# Tuning a nanobody against the immunity protein CdiI-2

Our target is the immunity protein CdiI-2 from Burkholderia: MAIDLFCYLSIDRGAAESDLNKIRSNHSELFEGKFLISPVRDADFSLKEIAAEHGLVAESFFLVSLNDKNSADLIPIVSKILVDGFNGGAILILQDNEYRR

Our starting binder is this nanobody: EVQLVESGGGVVQPGGSLRLSCAASGFATSDLVMYWYRQAAGIERELIARIGLLGSTYYVDSVKGRFTISRDNSENTMYLQMNSLRAEDTGLYYCAKASEPLIVVTGNLIWGQGTLVTVSS

The site combines helical target residues, including H54, K80, V83 and D84, with a strand running from I91 to I93 and nearby loops. Numbering is sequential along each chain and follows no antibody scheme.

At the start, the binder's CDR2 gathers around target D84, which hydrogen bonds to S56 and to the backbone of binder L53, L54 and G55. In CDR3, binder V104 pairs backbone to backbone with target I91, flanked by other hydrophobic residues. Keep in mind that every structure and binding change here is computed, not measured.

Each variant is built on the best design so far, the current lead, and compared with it.

## S56G

We begin with S56G, and computed binding goes down. This CDR2 serine rests against target D84 and hydrogen bonds to it. With glycine, the model cannot place the binder reliably, so we have no new contacts to inspect. Removing the side chain probably gives up useful contact, and it may also loosen the loop.

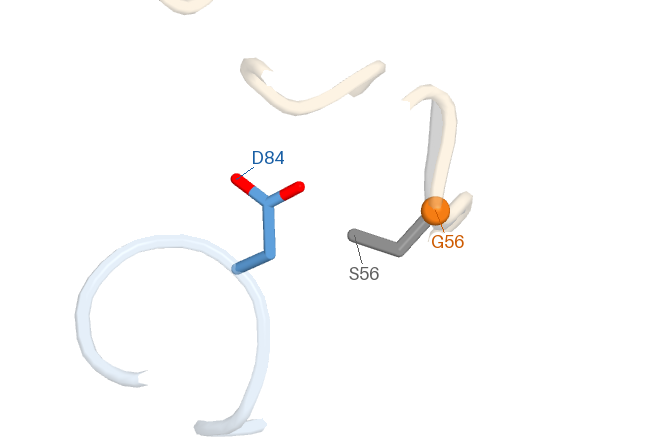
S56G beside target D84, with the old side chain in gray, the new in orange and target residues in blue, as in all the close-ups. The close-ups each come from a single predicted structure, whose polar contacts are dashed; only those that persist from model to model count as bonds in the text.

## Y58E/N108T

Computed binding also goes down with Y58E/N108T. In the current lead, CDR2's Y58 lies against target G88, while CDR3's N108 only grazes target H54 and G55. The variant's position is uncertain. A flat ring suits the exposed backbone of a glycine, and a charged glutamate may be a poor replacement, but either substitution could be responsible.

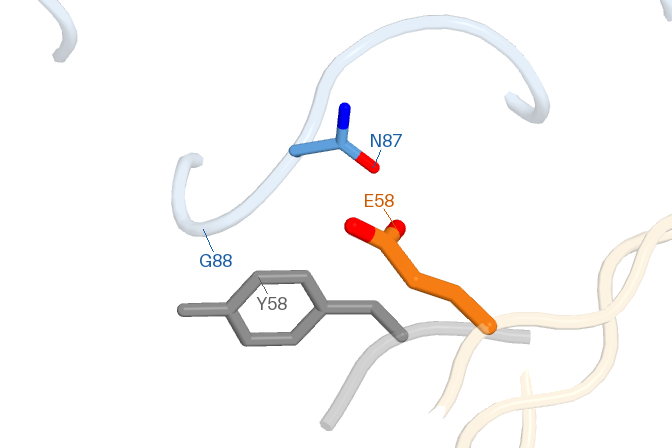
Y58E with target N87 and G88.

## V33I/L102Y

Next is V33I/L102Y, which lowers computed binding. Binder V33, in CDR1, just reaches target V83, and L102, in CDR3, sits against target S79. Both side chains grow, and no dependable arrangement of the complex emerges. Crowding against the target helix is a reasonable guess, though we cannot assign it to either position.

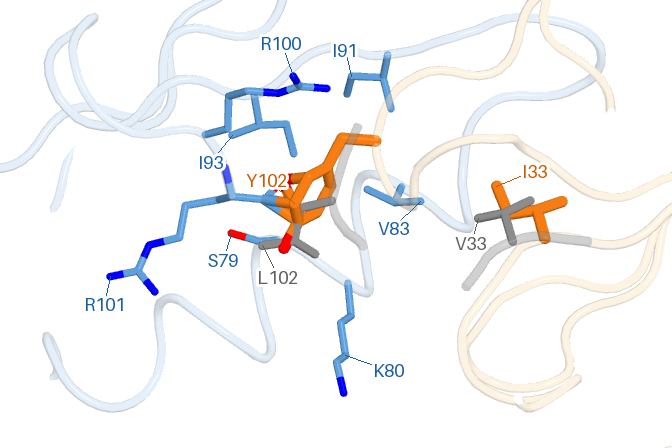
L102Y and V33I among target residues including S79, V83 and I93.

## R50Y/L53N

With R50Y/L53N, both in CDR2, computed binding falls. Binder R50 donates a hydrogen bond to the backbone of target G89. Binder L53 leans on target K80 and V83 while its own backbone bonds to target D84.

The variant cannot be positioned with confidence, so we reason from chemistry. Tyrosine lacks arginine's flexible, charged tip, and asparagine puts a polar amide where leucine offers a hydrocarbon surface. Either could be costly.

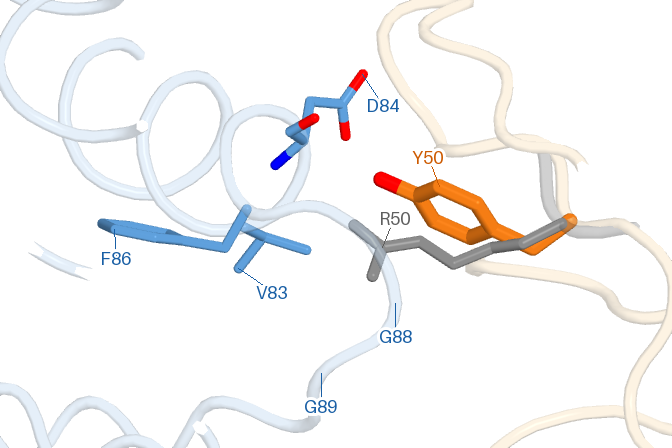
R50Y laid onto the earlier design's pose, near target V83, D84, F86, G88 and G89.

## A28T/S56V

Now take A28T/S56V: computed binding goes up, and this variant becomes the current lead. Binder position 28, in CDR1, has no lasting contact with the target before or after. At position 56, valine gives up serine's hydroxyl but still rests on target D84 and hydrogen bonds to it through the binder backbone. Nearby, binder L54 stops packing against that aspartate.

So the hydroxyl appears dispensable, and a compact, branched side chain may steady the loop. Location makes S56V the likelier contributor, but the pair is never separated. We carry both forward.

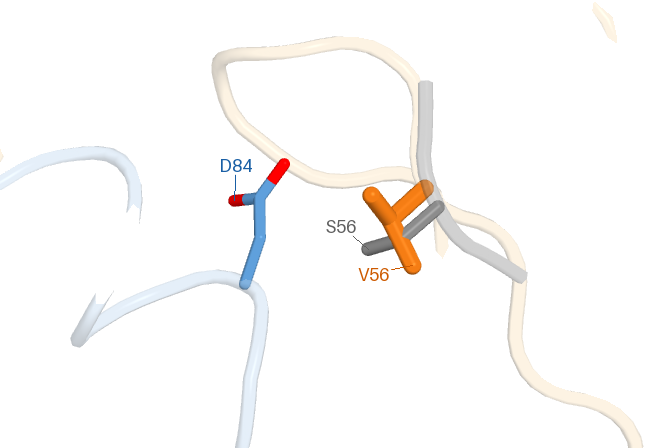
S56V next to target D84.

## L53Y/V105D

L53Y/V105D sends computed binding sharply down. In the current lead, L53 covers target K80 and V83, and V105, in CDR3, nestles against target G55 and L56. The model finds no convincing fit for the variant. Tyrosine may be too large for the helix face, while aspartate would have to shed water to sit beside a leucine. Both patches change together, so we cannot divide the blame.

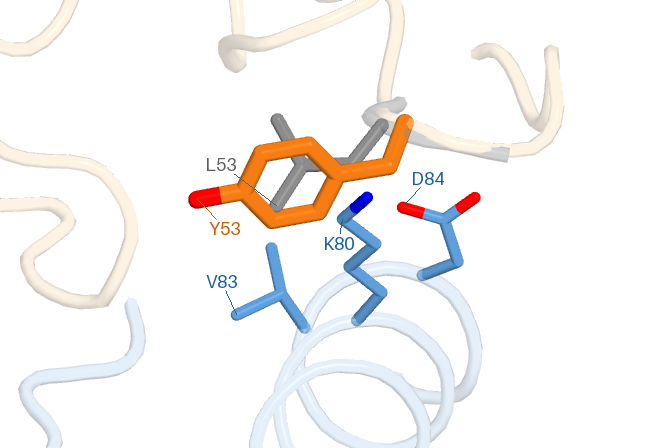
L53Y facing target K80, V83 and D84.

## I103V

With I103V, computed binding stays about level. This CDR3 isoleucine lies against target L92, whereas the shorter valine only brushes target I91 and L92. Its neighbors pick up contacts, however: binder L102 with target V83, and binder V104 with target A90. The gains may offset the loss, and the current lead keeps its isoleucine.

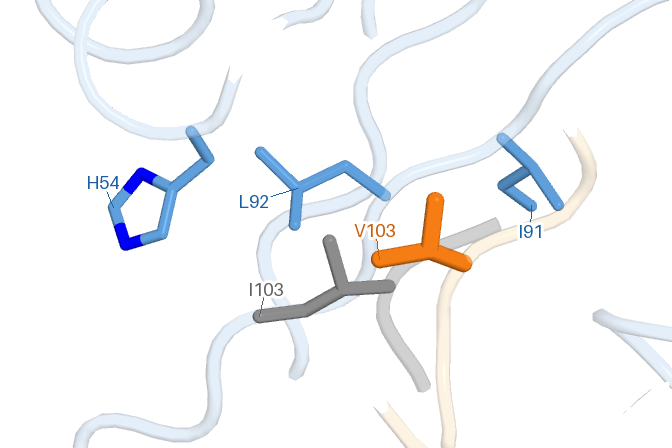
I103V with target H54, I91 and L92.

## L54Y/Y58S

Computed binding drops a long way with L54Y/Y58S. Binder L54 fits among target I77, K80 and I81, with its backbone bonded to target D84, and binder Y58 lies along target N87 and G88. The variant has no trustworthy placement. Leucine seems well suited to a patch made of isoleucines and a lysine's hydrocarbon stem. A rigid ring may fit it badly, and serine at 58 also removes a broad contact surface.

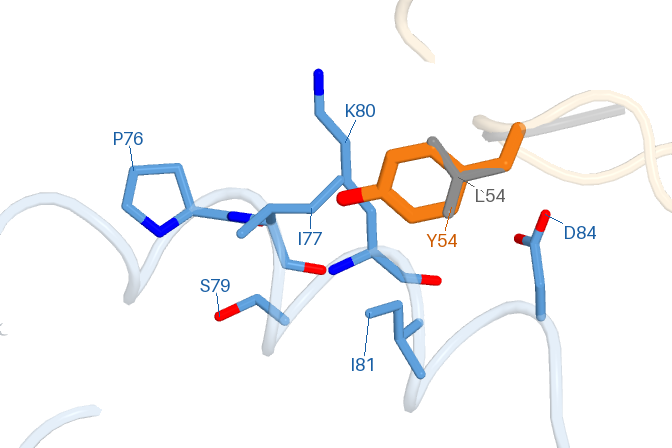
L54Y superimposed on the earlier design's pose, with target residues including I77, K80, I81 and D84.

## V56K/I103Y

The pair V56K/I103Y brings a large fall in computed binding. Before the change, binder V56 meets target D84 and binder I103 meets target L92. Afterward, the geometry is unresolved. You might expect a lysine to benefit from a nearby aspartate, but a salt bridge needs the right reach and direction. Any benefit could also be hidden if tyrosine crowds the target strand.

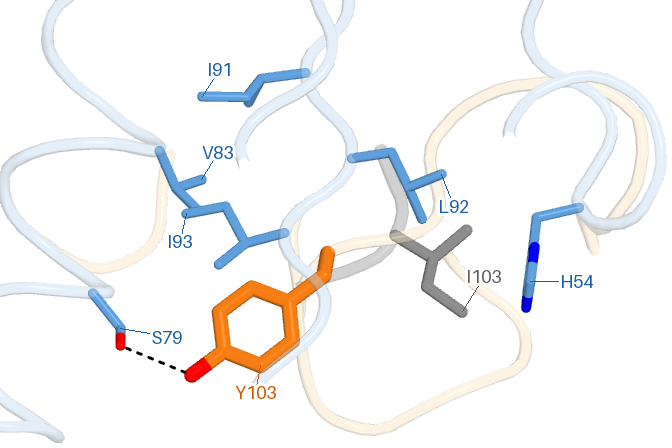
I103Y amid target residues including H54, I91, L92 and I93.

## I103A

I103A raises computed binding and joins the current lead. Small as it is, alanine still makes contact with target L92. Elsewhere in CDR3, E100 now lies against target H54 and hydrogen bonds to it, and binder L102 gains contact with target V83. Binder R50, meanwhile, loses its bond to target G89.

One reading is that a smaller side chain lets the surrounding loop settle more closely, and that valine does not shrink it enough for a net gain. Notice that the new contacts belong to residues that have not changed.

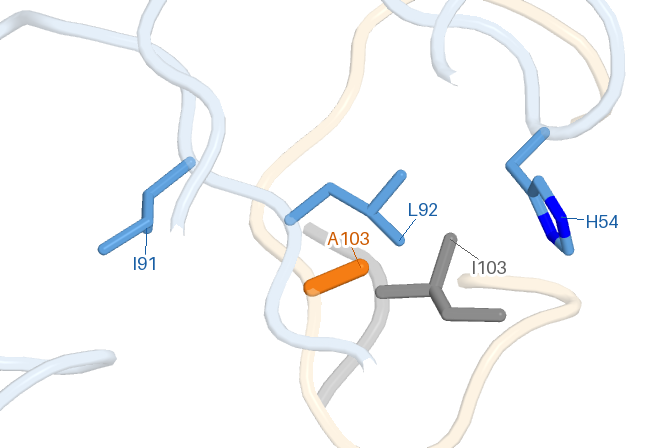
I103A alongside target H54, I91 and L92.

## R50K/T106A

For R50K/T106A, computed binding goes down. Binder R50 only skims target F86, G88 and G89, while lysine bonds to the backbone of target F86. At CDR3 position 106, a faint contact with target G55 gives way to a faint one with target A90. Binder N108 also gains a bond to the backbone of target H54.

Against that, binder E100 loses its hold on target H54, and binder V56 loses its backbone bond to target D84. Those losses may outweigh the new hydrogen bonds.

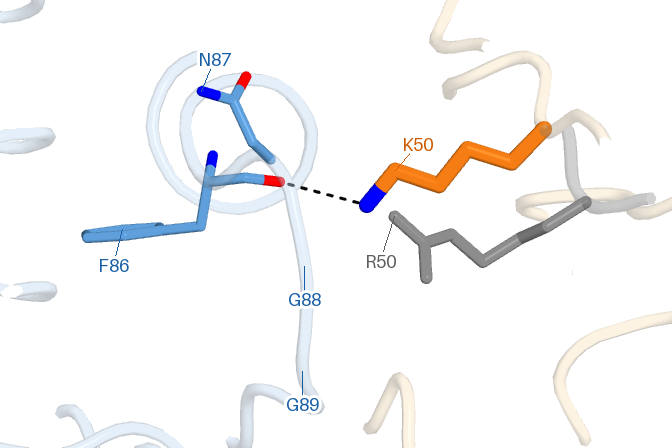
R50K near target F86, N87, G88 and G89.

## N108T

On its own, N108T takes computed binding down. In the current lead, this CDR3 asparagine hydrogen bonds to the backbone of target E53 and rests on target G55. Threonine makes only glancing contact with target H54 and G55. The bond from binder E100 to target H54 disappears too, as does the packing of binder A103 against target L92. Asparagine's longer reach probably helps secure this end of the loop.

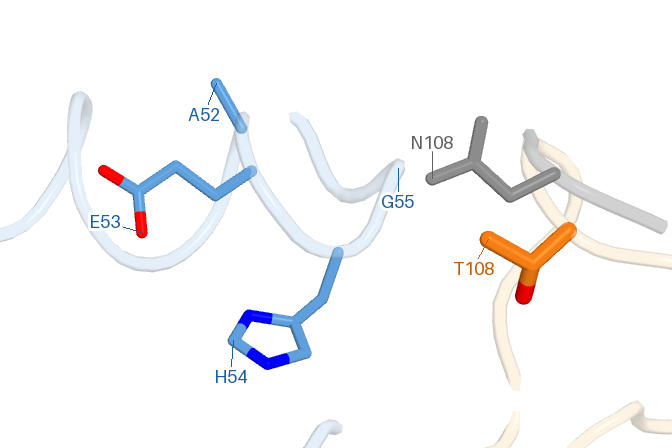
N108T beside target A52, E53, H54 and G55.

## Y58T

Computed binding declines with Y58T. Tyrosine's contact with target G88 is exchanged for threonine's with target N87. Binder R50 and N108 gain bonds to the backbone of target V83 and H54, respectively, but binder E100 lets go of target H54 and binder L102 leaves target V83. Removing a ring in CDR2 thus seems to shift how the whole binder sits, at a cost to CDR3.

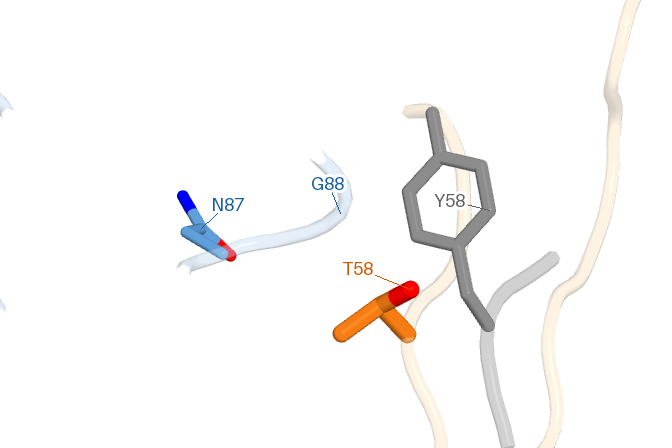
Y58T against target N87 and G88.

## G52Y

G52Y drives computed binding steeply down. This CDR2 glycine hardly contacts target D84, yet with tyrosine the model cannot settle on a bound arrangement. Position 52 directly precedes the stretch of binder backbone that bonds to that aspartate. There may be no room for a ring, or the loop may need glycine's conformational freedom.

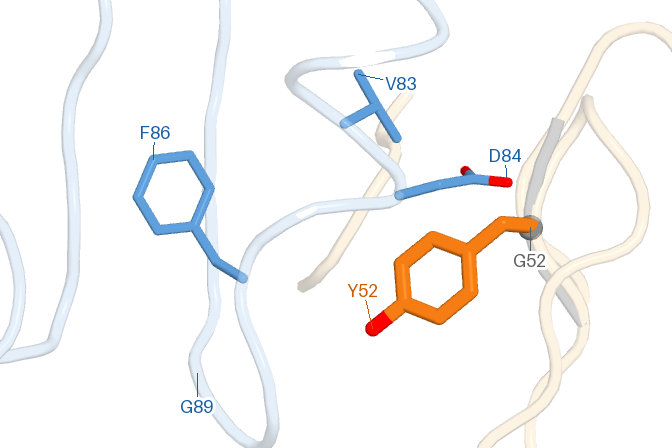
G52Y laid onto the earlier design's pose, with target V83, D84, F86 and G89.

## G52Y/V105Q

With G52Y/V105Q, computed binding again lands far below the current lead. Besides replacing the glycine near target D84, this variant puts a polar glutamine where binder V105 meets target G55 and L56. Its placement is again unreliable. Since G52Y alone produces a large drop, we learn little about the glutamine.

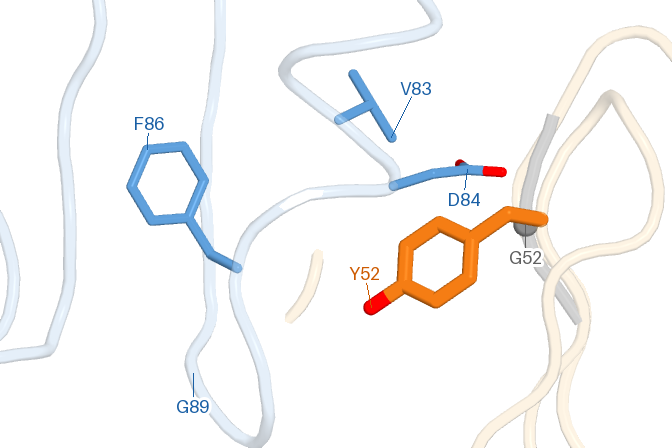
G52Y from the paired variant, overlaid on the earlier design's pose near target V83, D84, F86 and G89.

## L53D/V104W

Computed binding goes far down with L53D/V104W. Binder L53 ordinarily lies over target K80 and V83, while binder V104 touches target A90 and I91 and pairs with the latter's backbone. No credible complex emerges for the variant. Aspartate removes hydrophobic surface and brings negative charge close to target D84, and a bulky tryptophan could disturb the backbone pairing. Both explanations remain open.

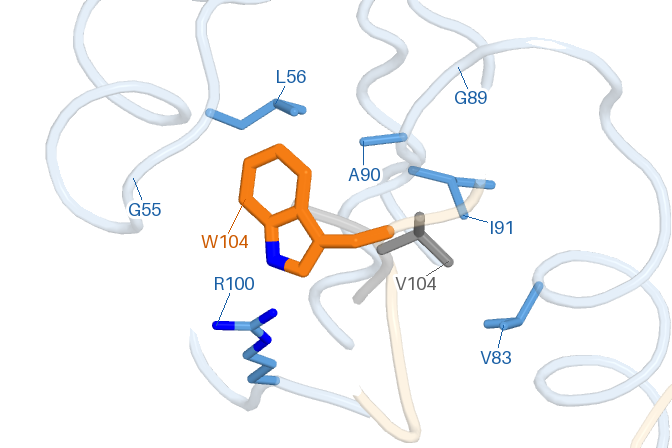
V104W among target residues including V83, G89, A90 and I91.

## L102V/T106L

L102V/T106L cuts computed binding heavily. In the current lead, L102 reaches target S79, V83 and I93, and pairs backbone to backbone with that isoleucine. Binder T106 merely skirts target G55. We have no reliable view of the new contacts. Valine may be too short to bridge the target's helix and strand, although a larger residue at 106 could also distort CDR3.

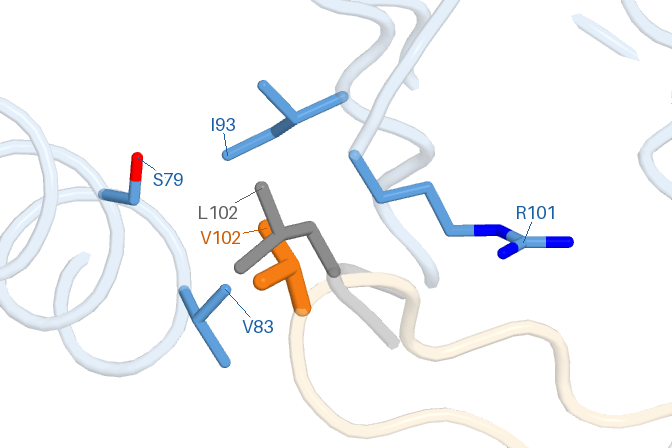
L102V with target S79, V83, I93 and R101.

## V104K/V105I

With V104K/V105I, computed binding goes up, and both substitutions enter the current lead. Like valine, K104 lies against target I91 and keeps the backbone pairing. It trades contact with target A90 for target V83, and adds hydrogen bonds to the backbone of target V83 and F86. Binder I105 retains valine's contact with target L56, though not with target G55.

Elsewhere, binder V56 loses its backbone bond to target D84, and binder Y58 and A103 lose their packing against target G88 and L92, respectively. Lysine may more than compensate, with a slender stem for packing and a charged tip for the carbonyls at the end of the target helix. Still, the gain belongs to the pair.

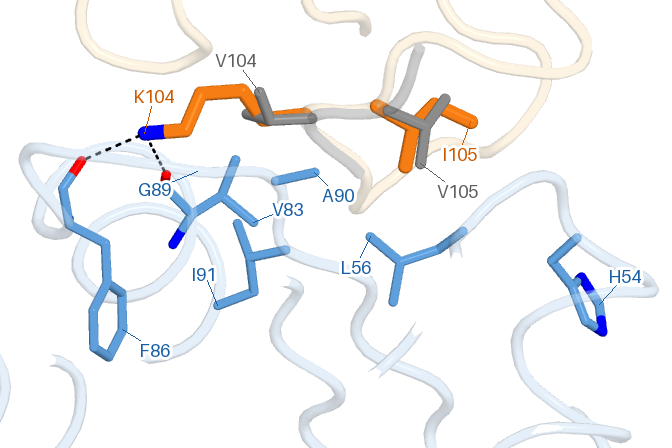
V104K and V105I with target residues including L56, V83, F86 and I91.

## A28T/S56V/I103A/V104K/V105I together

The best design of the series is: EVQLVESGGGVVQPGGSLRLSCAASGFTTSDLVMYWYRQAAGIERELIARIGLLGVTYYVDSVKGRFTISRDNSENTMYLQMNSLRAEDTGLYYCAKASEPLAKITGNLIWGQGTLVTVSS

Its computed binding is far above that of the start, and its predicted interface is moderately confident.

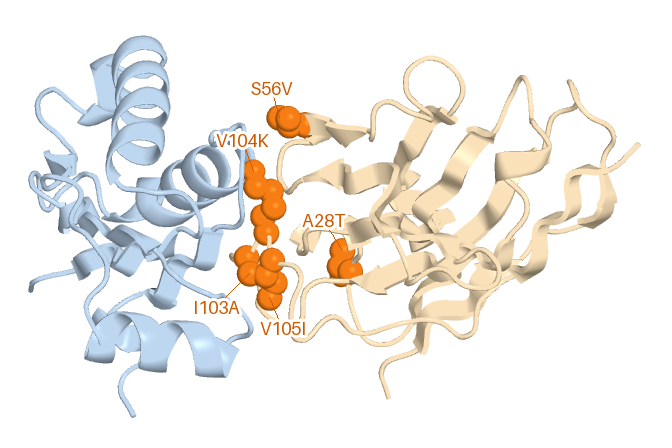
The whole final complex, with the target in pale blue, the binder in pale orange and side chains that differ from the start as orange spheres.

So what does this target want from a binder? In CDR2, the predictions favor a backbone that hydrogen bonds to target D84, with leucines at 53 and 54 covering the helix. They favor glycine at binder position 52, a compact side chain such as valine at 56, and tyrosine over threonine at 58.

In CDR3, they favor backbone pairing with target G55, I91 and I93, supplied by binder positions 107, 104 and 102. The preferred side chains are leucine at 102, a small alanine at 103, and lysine at 104 together with a hydrophobic isoleucine at 105. Binder E100 and N108 add polar contacts with target H54 and E53.

The clearest things to avoid are a bulky ring at binder position 52, glycine at 56, and threonine at 58 or 108. Less directly, since the evidence comes from pairs, the predictions also disfavor aromatic rings at binder positions 53, 54 and 102 to 104, and polar or acidic replacements at 53 and 105.